# A minibinder against a PemK/MazF family toxin

The target was a type II toxin-antitoxin system toxin of the PemK/MazF family, from Xanthobacter. The site consisted mostly of loops, with a few strand residues among them. Everything said here about structures and binding was computed rather than measured.

Target sequence, possibly a single domain: MSTNPLMPGRIVHYVLPETNPRAGEIRPAIIVRVNTGLDHPGLGGLCNLKVVTDGPNDDFLPDLWVGSVPFSEQPEPGCWSWPRPVGLERPRS

Starting binder, 92 residues: MSALDAYKELRRLAYRFKRELRERGASKSREEIKEDFKKVVIELGGEALEYIRQYPSVDDFLDDFADNGVDFFLGKKSISDVLDYNFSKYVQ

The predicted pose of the binder on its target:
């Protein structure tokens, strides 16, 4: 077992991919299936995700399903990562 | 380079190509799109393609990736359908 147990139901961060108008933005997502690396020994961490959408910022879609999303230690478009805090920098007003 | 790193890079290239194909708006045949994407993967695949070259069927990998990739660009398949098939068939 890794230090971060990989299992369905985990809340993770998904970075919107380059095909999305808001590419690079982070959305919370739920792991709905862990695709084990047993059939692909080097491919641990591929997960099917249900992505929580952000209302008008995601065209009012109720959610997004994305299959076989690879893990990335650092947030990268089209990948998931373990949640990390968003830096609370000074407001832009 | 790991298999996951190669998977991520090829996935990223496919997303980028799909976006660029959509933005150009030019009408192209399936075969033209396939050849264009194949060239992109050869030219920009870098370490990911070098990882695949350790396997004997890299040319077949490229052909299938480009052929099925067209279905992804045209909205007929998910990128996972394309990549999972290719990795299961050629990267073992």
């Amino acid at each position: 077992m890794s230090t971060n147990p990989l299992m369905p139901g985990r809340i993770v961060h998904y970075v919107l991919p380059e095909t999305n108008p808001r590419a690079g933005e982070i959305r919370p997502a739920i792991i709905v299936r862990v695709n084990t690396g047993l059939d692909h020994p080097g491919l641990g961490g591929l997960c099917n995700l249900k992505v929580v959408t952000d209302g008008p910022n995601d065209d009012f879609l109720p959610d997004l399903w994305v299959g076989s999303v690879p893990f990335s230690e650092q947030p990268e478009p089209g990948c998931w990562s373990w949640p990390r805090p968003v830096g609370l920098e000074r407001p832009r007003s | 380079m790991s298999a996951l790193d190669a998977y991520k890079e090829l996935r990223r290239l496919a997303y980028r190509f799909k976006r660029e194909l959509r933005e150009r708006g030019a009408s192209k045949s399936r075969e033209e799109i396939k050849e264009d994407f194949k060239k992109v993967v050869i030219e920009l695949g870098g370490e990911a393609l070098e990882y695949i070259r350790q396997y004997p069927s890299v040319d077949d990998f490229l052909d299938d990736f480009a052929d099925n990739g067209v279905d992804f660009f045209l909205g007929k398949k998910s990128i996972s359908d394309v990549l999972d098939y290719n990795f299961s068939k050629y990267v073992q």

The binder's first helix reached from the target's Leu43, past Ser68 and Pro70, to Glu18 and Thr19. Its fourth helix met the target's Leu43, Gly67 and Ser68.

## The two helices at the interface

The first mutant combined Arg11Trp and Arg22Ser, both in helix 1, and came out far behind the starting design in the prediction. Arg11 had hydrogen-bonded to the target's backbone at Gly67 and Ser68 and rested against Pro70, while Arg22 had bonded to the backbone of the target's Thr19. The mutant could not be placed reliably. Lost backbone bonds were a plausible cause, though neither substitution could be blamed alone.

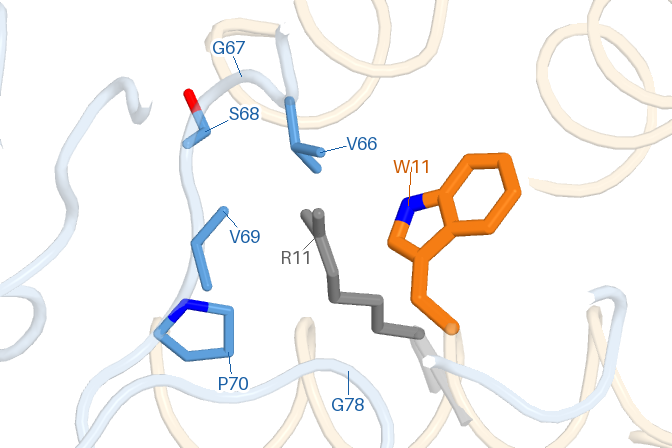
Arg11Trp, laid onto the earlier pose near the target's Gly67, Ser68 and Pro70, with the old side chain gray, the new one orange and target residues blue. Here and below, any dashes link polar atoms that lie close in one sampled model; the text counts only contacts that most of the models share.

Ile42Arg in helix 2, together with Ser80Gly in helix 4, was predicted to improve binding greatly. Binder position 42 made no lasting target contact with either side chain. Ser80 had lain against the target's Gly67 and Ser68, which glycine only grazed. Elsewhere, the binder's Val91 reached the target's His40, and its Ala3 left the target's Gly42. Removing a side chain may have eased a tight approach, but the credit could not be divided. This mutant became the best design so far.

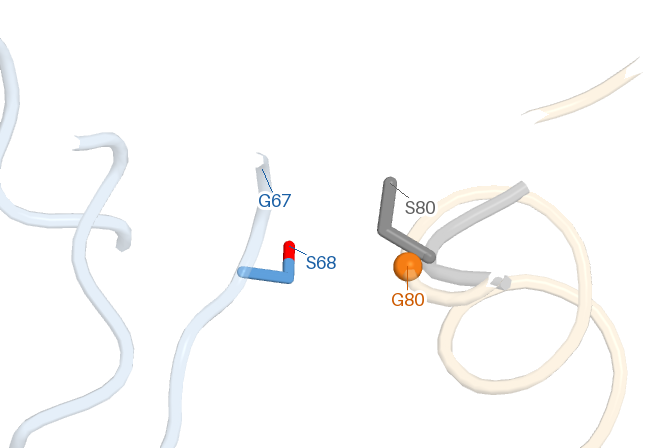
Ser80Gly beside the target's Gly67 and Ser68.

Lys8Arg, in helix 1, left predicted binding essentially unchanged and was not kept. Both residues touched the target's Pro70 and Cys79 and formed a salt bridge with Glu76. Arginine added contact with the target's Ser72 and a hydrogen bond to the backbone of Phe71, while the binder's Val91 lost the target's His40. Either long, positive side chain apparently sufficed.

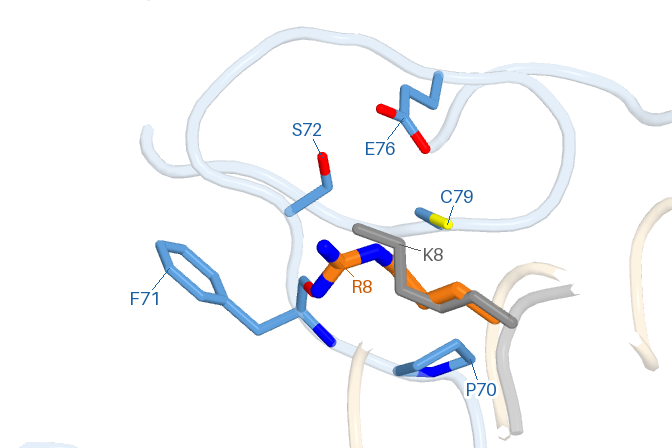
Lys8Arg among the target's Pro70, Phe71, Ser72, Glu76 and Cys79.

## The loop before helix 4

The calculation favored Ser78Glu, which was carried forward into a new best design so far. Serine had scarcely reached the target's Trp65, whereas glutamate lay against it. The longer side chain could plausibly cover part of the ring while leaving its charged tip in water.

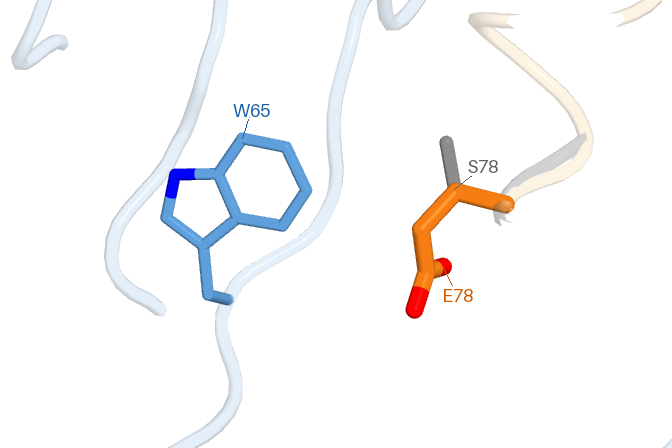
Ser78Glu next to the target's Trp65.

## Along helix 1 and across to helix 4

Arg11Val was computed to be highly unfavorable. No dependable binding position emerged to replace the one in which arginine had engaged the target's Gly67, Ser68 and Pro70. Valine is short and has no side-chain hydrogen-bond donor. Made alone, this substitution showed that position 11 mattered in its own right, probably through arginine's reach to backbone carbonyls.

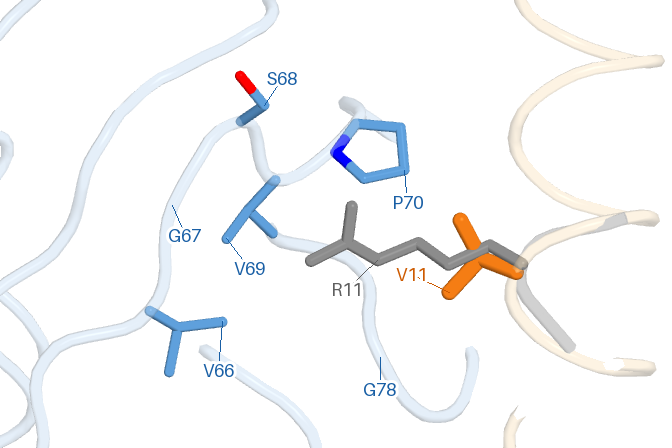
Arg11Val, laid onto the earlier pose near the target's Gly67, Ser68 and Pro70.

The pair Arg11Met and Arg19Phe also fell far behind in the prediction. Methionine touched the target's Pro70 and Gly78 but made neither backbone hydrogen bond, and phenylalanine lost the contact Arg19 had made with the target's Glu18. The binder shifted, its Arg16 and Arg22 losing their hold on the target's Glu18 and Thr19. Length without polar groups seemed insufficient, although the two effects were not separated.

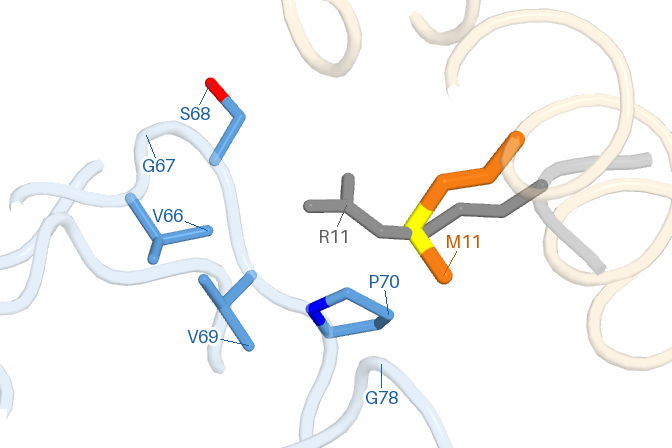
Arg11Met near the target's Gly67, Ser68, Pro70 and Gly78.

Tyr15Phe with Arg22Met was strongly disfavored by the calculation. Phenylalanine preserved tyrosine's contacts with the target's Pro17 and Thr19, but methionine gave up Arg22's hydrogen bond to the Thr19 backbone. A new bond from the binder's Arg11 to the backbone of the target's Gly78 did not compensate. The contacts pointed toward position 22, without excluding a role for the tyrosine hydroxyl.

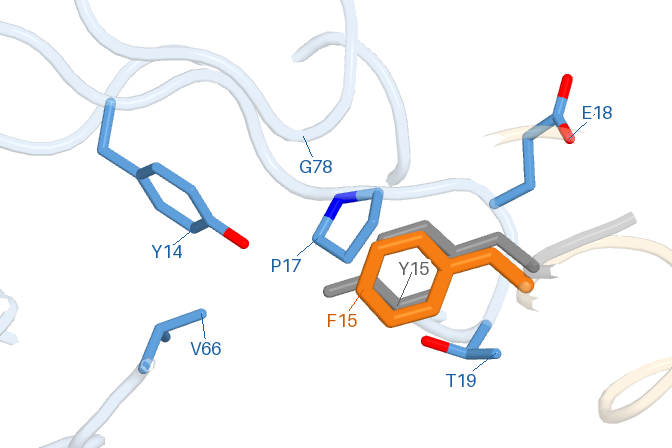
Tyr15Phe beside the target's Pro17, Glu18 and Thr19.

Combining Arg16Leu in helix 1 with Gly80Asp in helix 4 was predicted to impair binding severely. Arg16 had touched the target's Glu18, and Gly80 had skimmed its Gly67 and Ser68; the mutant had no trustworthy placement. Leucine removed a positive charge near an acidic residue, and aspartate put bulk and negative charge near the target's backbone. Either could have been responsible.

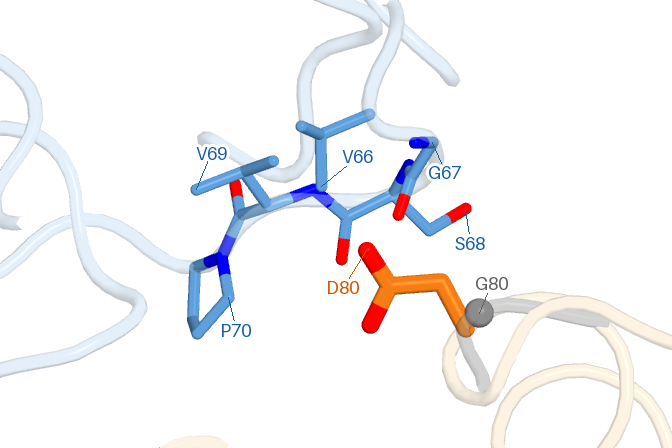
Gly80Asp, laid onto the earlier pose near the target's Gly67 and Ser68.

Leu4Phe, near the start of helix 1, came out behind in the prediction. Leucine had rested on the target's Leu43, and phenylalanine reached Pro70 and Phe71 as well. However, the binder's Tyr7 lost the target's Pro70, and its Lys8 lost Cys79. The larger ring seemed to gain contacts at its neighbors' expense.

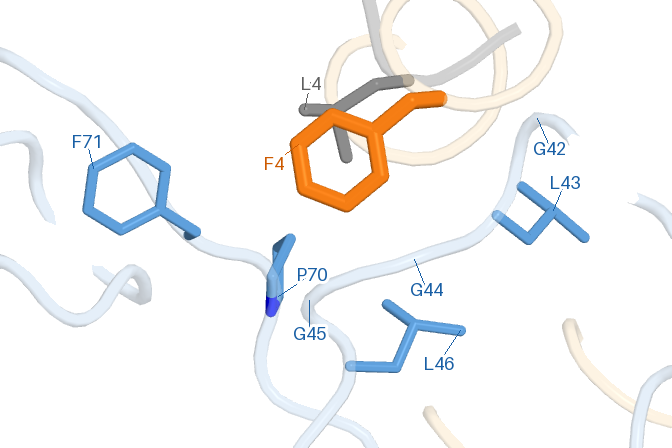
Leu4Phe near the target's Leu43, Pro70 and Phe71.

Arg11Thr plus Arg19Leu was computed to be very unfavorable. Threonine kept none of Arg11's contacts, although leucine still touched the target's Glu18. The binder's Tyr7 also lost its bond to the backbone of the target's Ser68, and a new salt bridge from the binder's Arg12 to the target's Glu18 did not rescue the design. Threonine was probably too short despite being polar, though position 19 may have contributed.

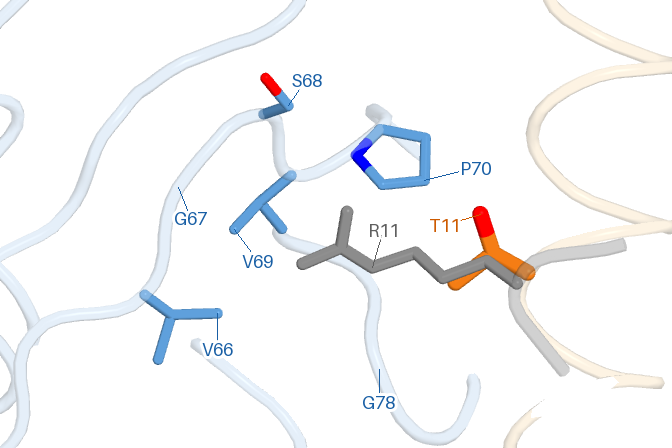
Arg11Thr near the target's Gly67, Ser68 and Pro70.

The calculation heavily disfavored Arg11Pro with Tyr15Gln. It found no reliable arrangement for the complex, so the new contacts were unknown. Proline removed the donors that had bonded to the target's Gly67 and Ser68, and it also tends to disrupt helices. Glutamine removed the ring that had covered the target's Pro17 and Thr19. Their separate costs could not be judged.

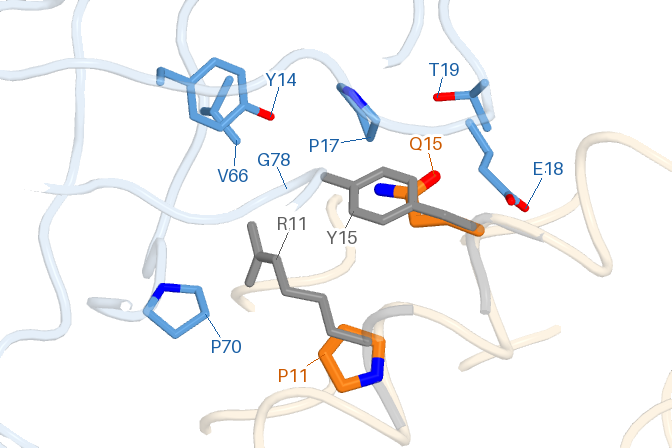
Tyr15Gln and Arg11Pro, laid onto the earlier pose near the target's Pro17, Thr19 and Pro70.

## The binder's tail and loops

Val91Leu, in the C-terminal tail, was about neutral in the prediction and was not adopted. Both side chains lay against the target's His40, and the binder's Ala3 regained the target's Gly42. This edge of the site appeared to accept either aliphatic residue.

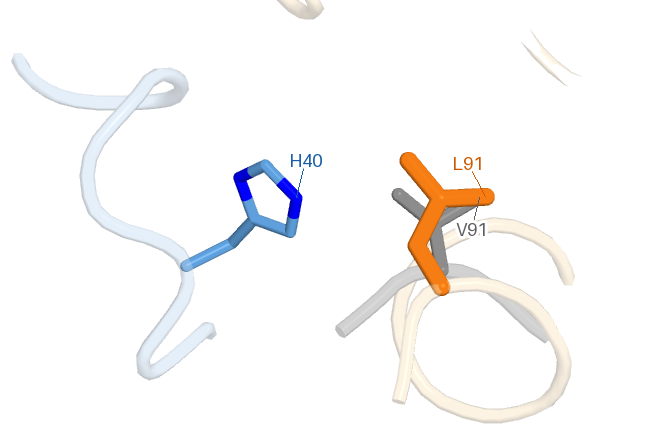
Val91Leu beside the target's His40.

Next door, Gln92Asn made no appreciable difference to computed binding, so glutamine stayed. It had only brushed the target's His40, and the shorter asparagine made no persistent contact. So marginal an interaction probably contributed little.

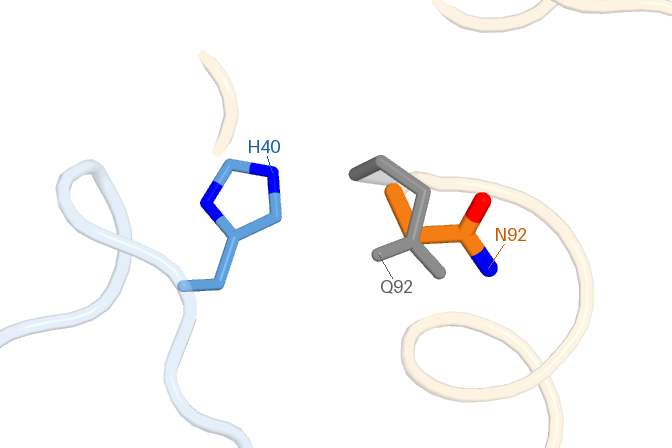
Gln92Asn near the target's His40.

Glu78Ile, in the loop before helix 4, was predicted to impair binding markedly. Isoleucine still touched the target's Trp65, but the binder's Lys8 lost its hydrogen bond to the target's Ser72, and its Arg16 lost the target's Glu18. Contact with the ring was evidently not enough. A branched, nonpolar residue may have altered the loop or the binder's seating, but the local contacts did not explain the size of the loss.

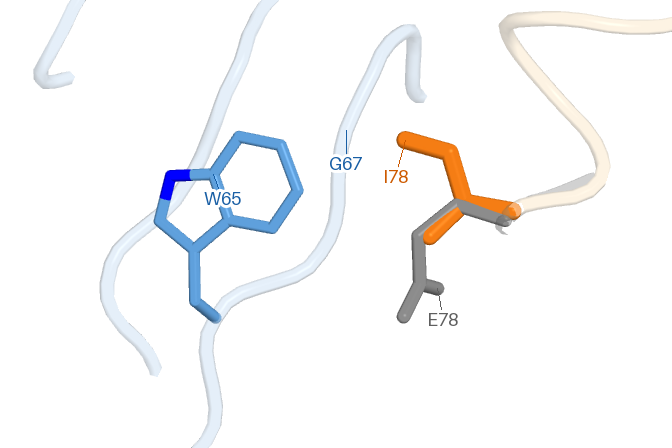
Glu78Ile near the target's Trp65 and Gly67.

## The aromatic and basic residues of helix 1

Tyr7Gln in helix 1, paired with Tyr55Gln in a loop, came out far behind in the prediction. Tyr7 had nestled against the target's Leu43, Leu46 and Pro70 and hydrogen-bonded to the Ser68 backbone, whereas Tyr55 had just grazed the target's His40. The mutant's position on the target was uncertain. Losing the ring at position 7 was the likelier cause, though Tyr55 might have supported the binder's fold.

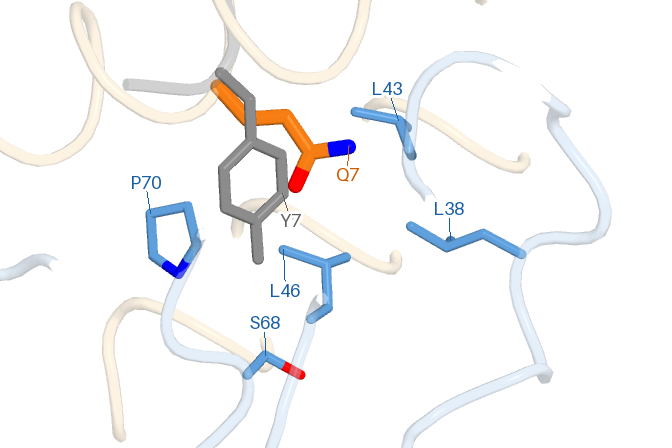
Tyr7Gln, laid onto the earlier pose near the target's Leu43, Leu46, Ser68 and Pro70.

Arg19Thr was computed to be unfavorable. Arginine had lain against the target's Glu18; threonine instead hydrogen-bonded to the target's backbone at Glu18 and Thr19, and the binder's Tyr7 gained a bond to the target's Ser68. The added bonds apparently did not repay the loss of a long, positive side chain beside the glutamate.

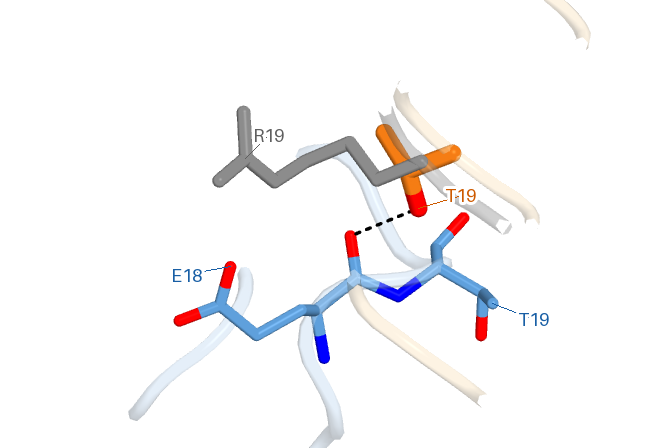
Arg19Thr beside the target's Glu18 and Thr19.

## The resulting interface

The best design overall carried Ile42Arg, Ser78Glu and Ser80Gly. It came out far ahead of the start in the prediction, with a confidently modelled interface.

Final binder: MSALDAYKELRRLAYRFKRELRERGASKSREEIKEDFKKVVRELGGEALEYIRQYPSVDDFLDDFADNGVDFFLGKKEIGDVLDYNFSKYVQ

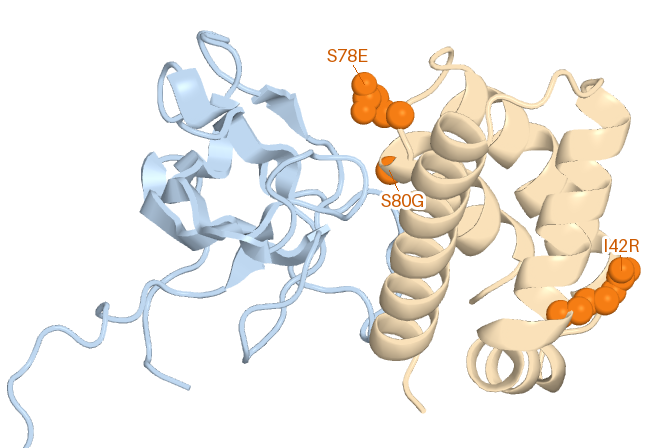
The whole final complex, with the target pale blue, the binder pale orange and side chains that differ from the start as orange spheres.

The predictions favored a binder anchored by helix 1. The clearest preference was for Arg11, donating hydrogen bonds to the target's backbone at Gly67 and Ser68; every mutant lacking it did far worse. Leucine was preferred to phenylalanine at binder position 4, against the target's Leu43, and position 8 accepted lysine or arginine opposite the target's Glu76. Arg19 was preferred to threonine beside the target's Glu18.

Evidence from paired substitutions was less direct. It supported keeping the binder's Tyr7 on the target's Leu43, Leu46 and Pro70, an aromatic ring at position 15 over the target's Pro17 and Thr19, and Arg16 and Arg22 along that same target loop.

Outside helix 1, the calculations favored glutamate at binder position 78 against the target's Trp65, and Gly80 in combination with Arg42. The tail tolerated conservative changes. They argued against stripping arginines from helix 1, placing isoleucine at position 78 and, more tentatively, introducing aspartate at position 80.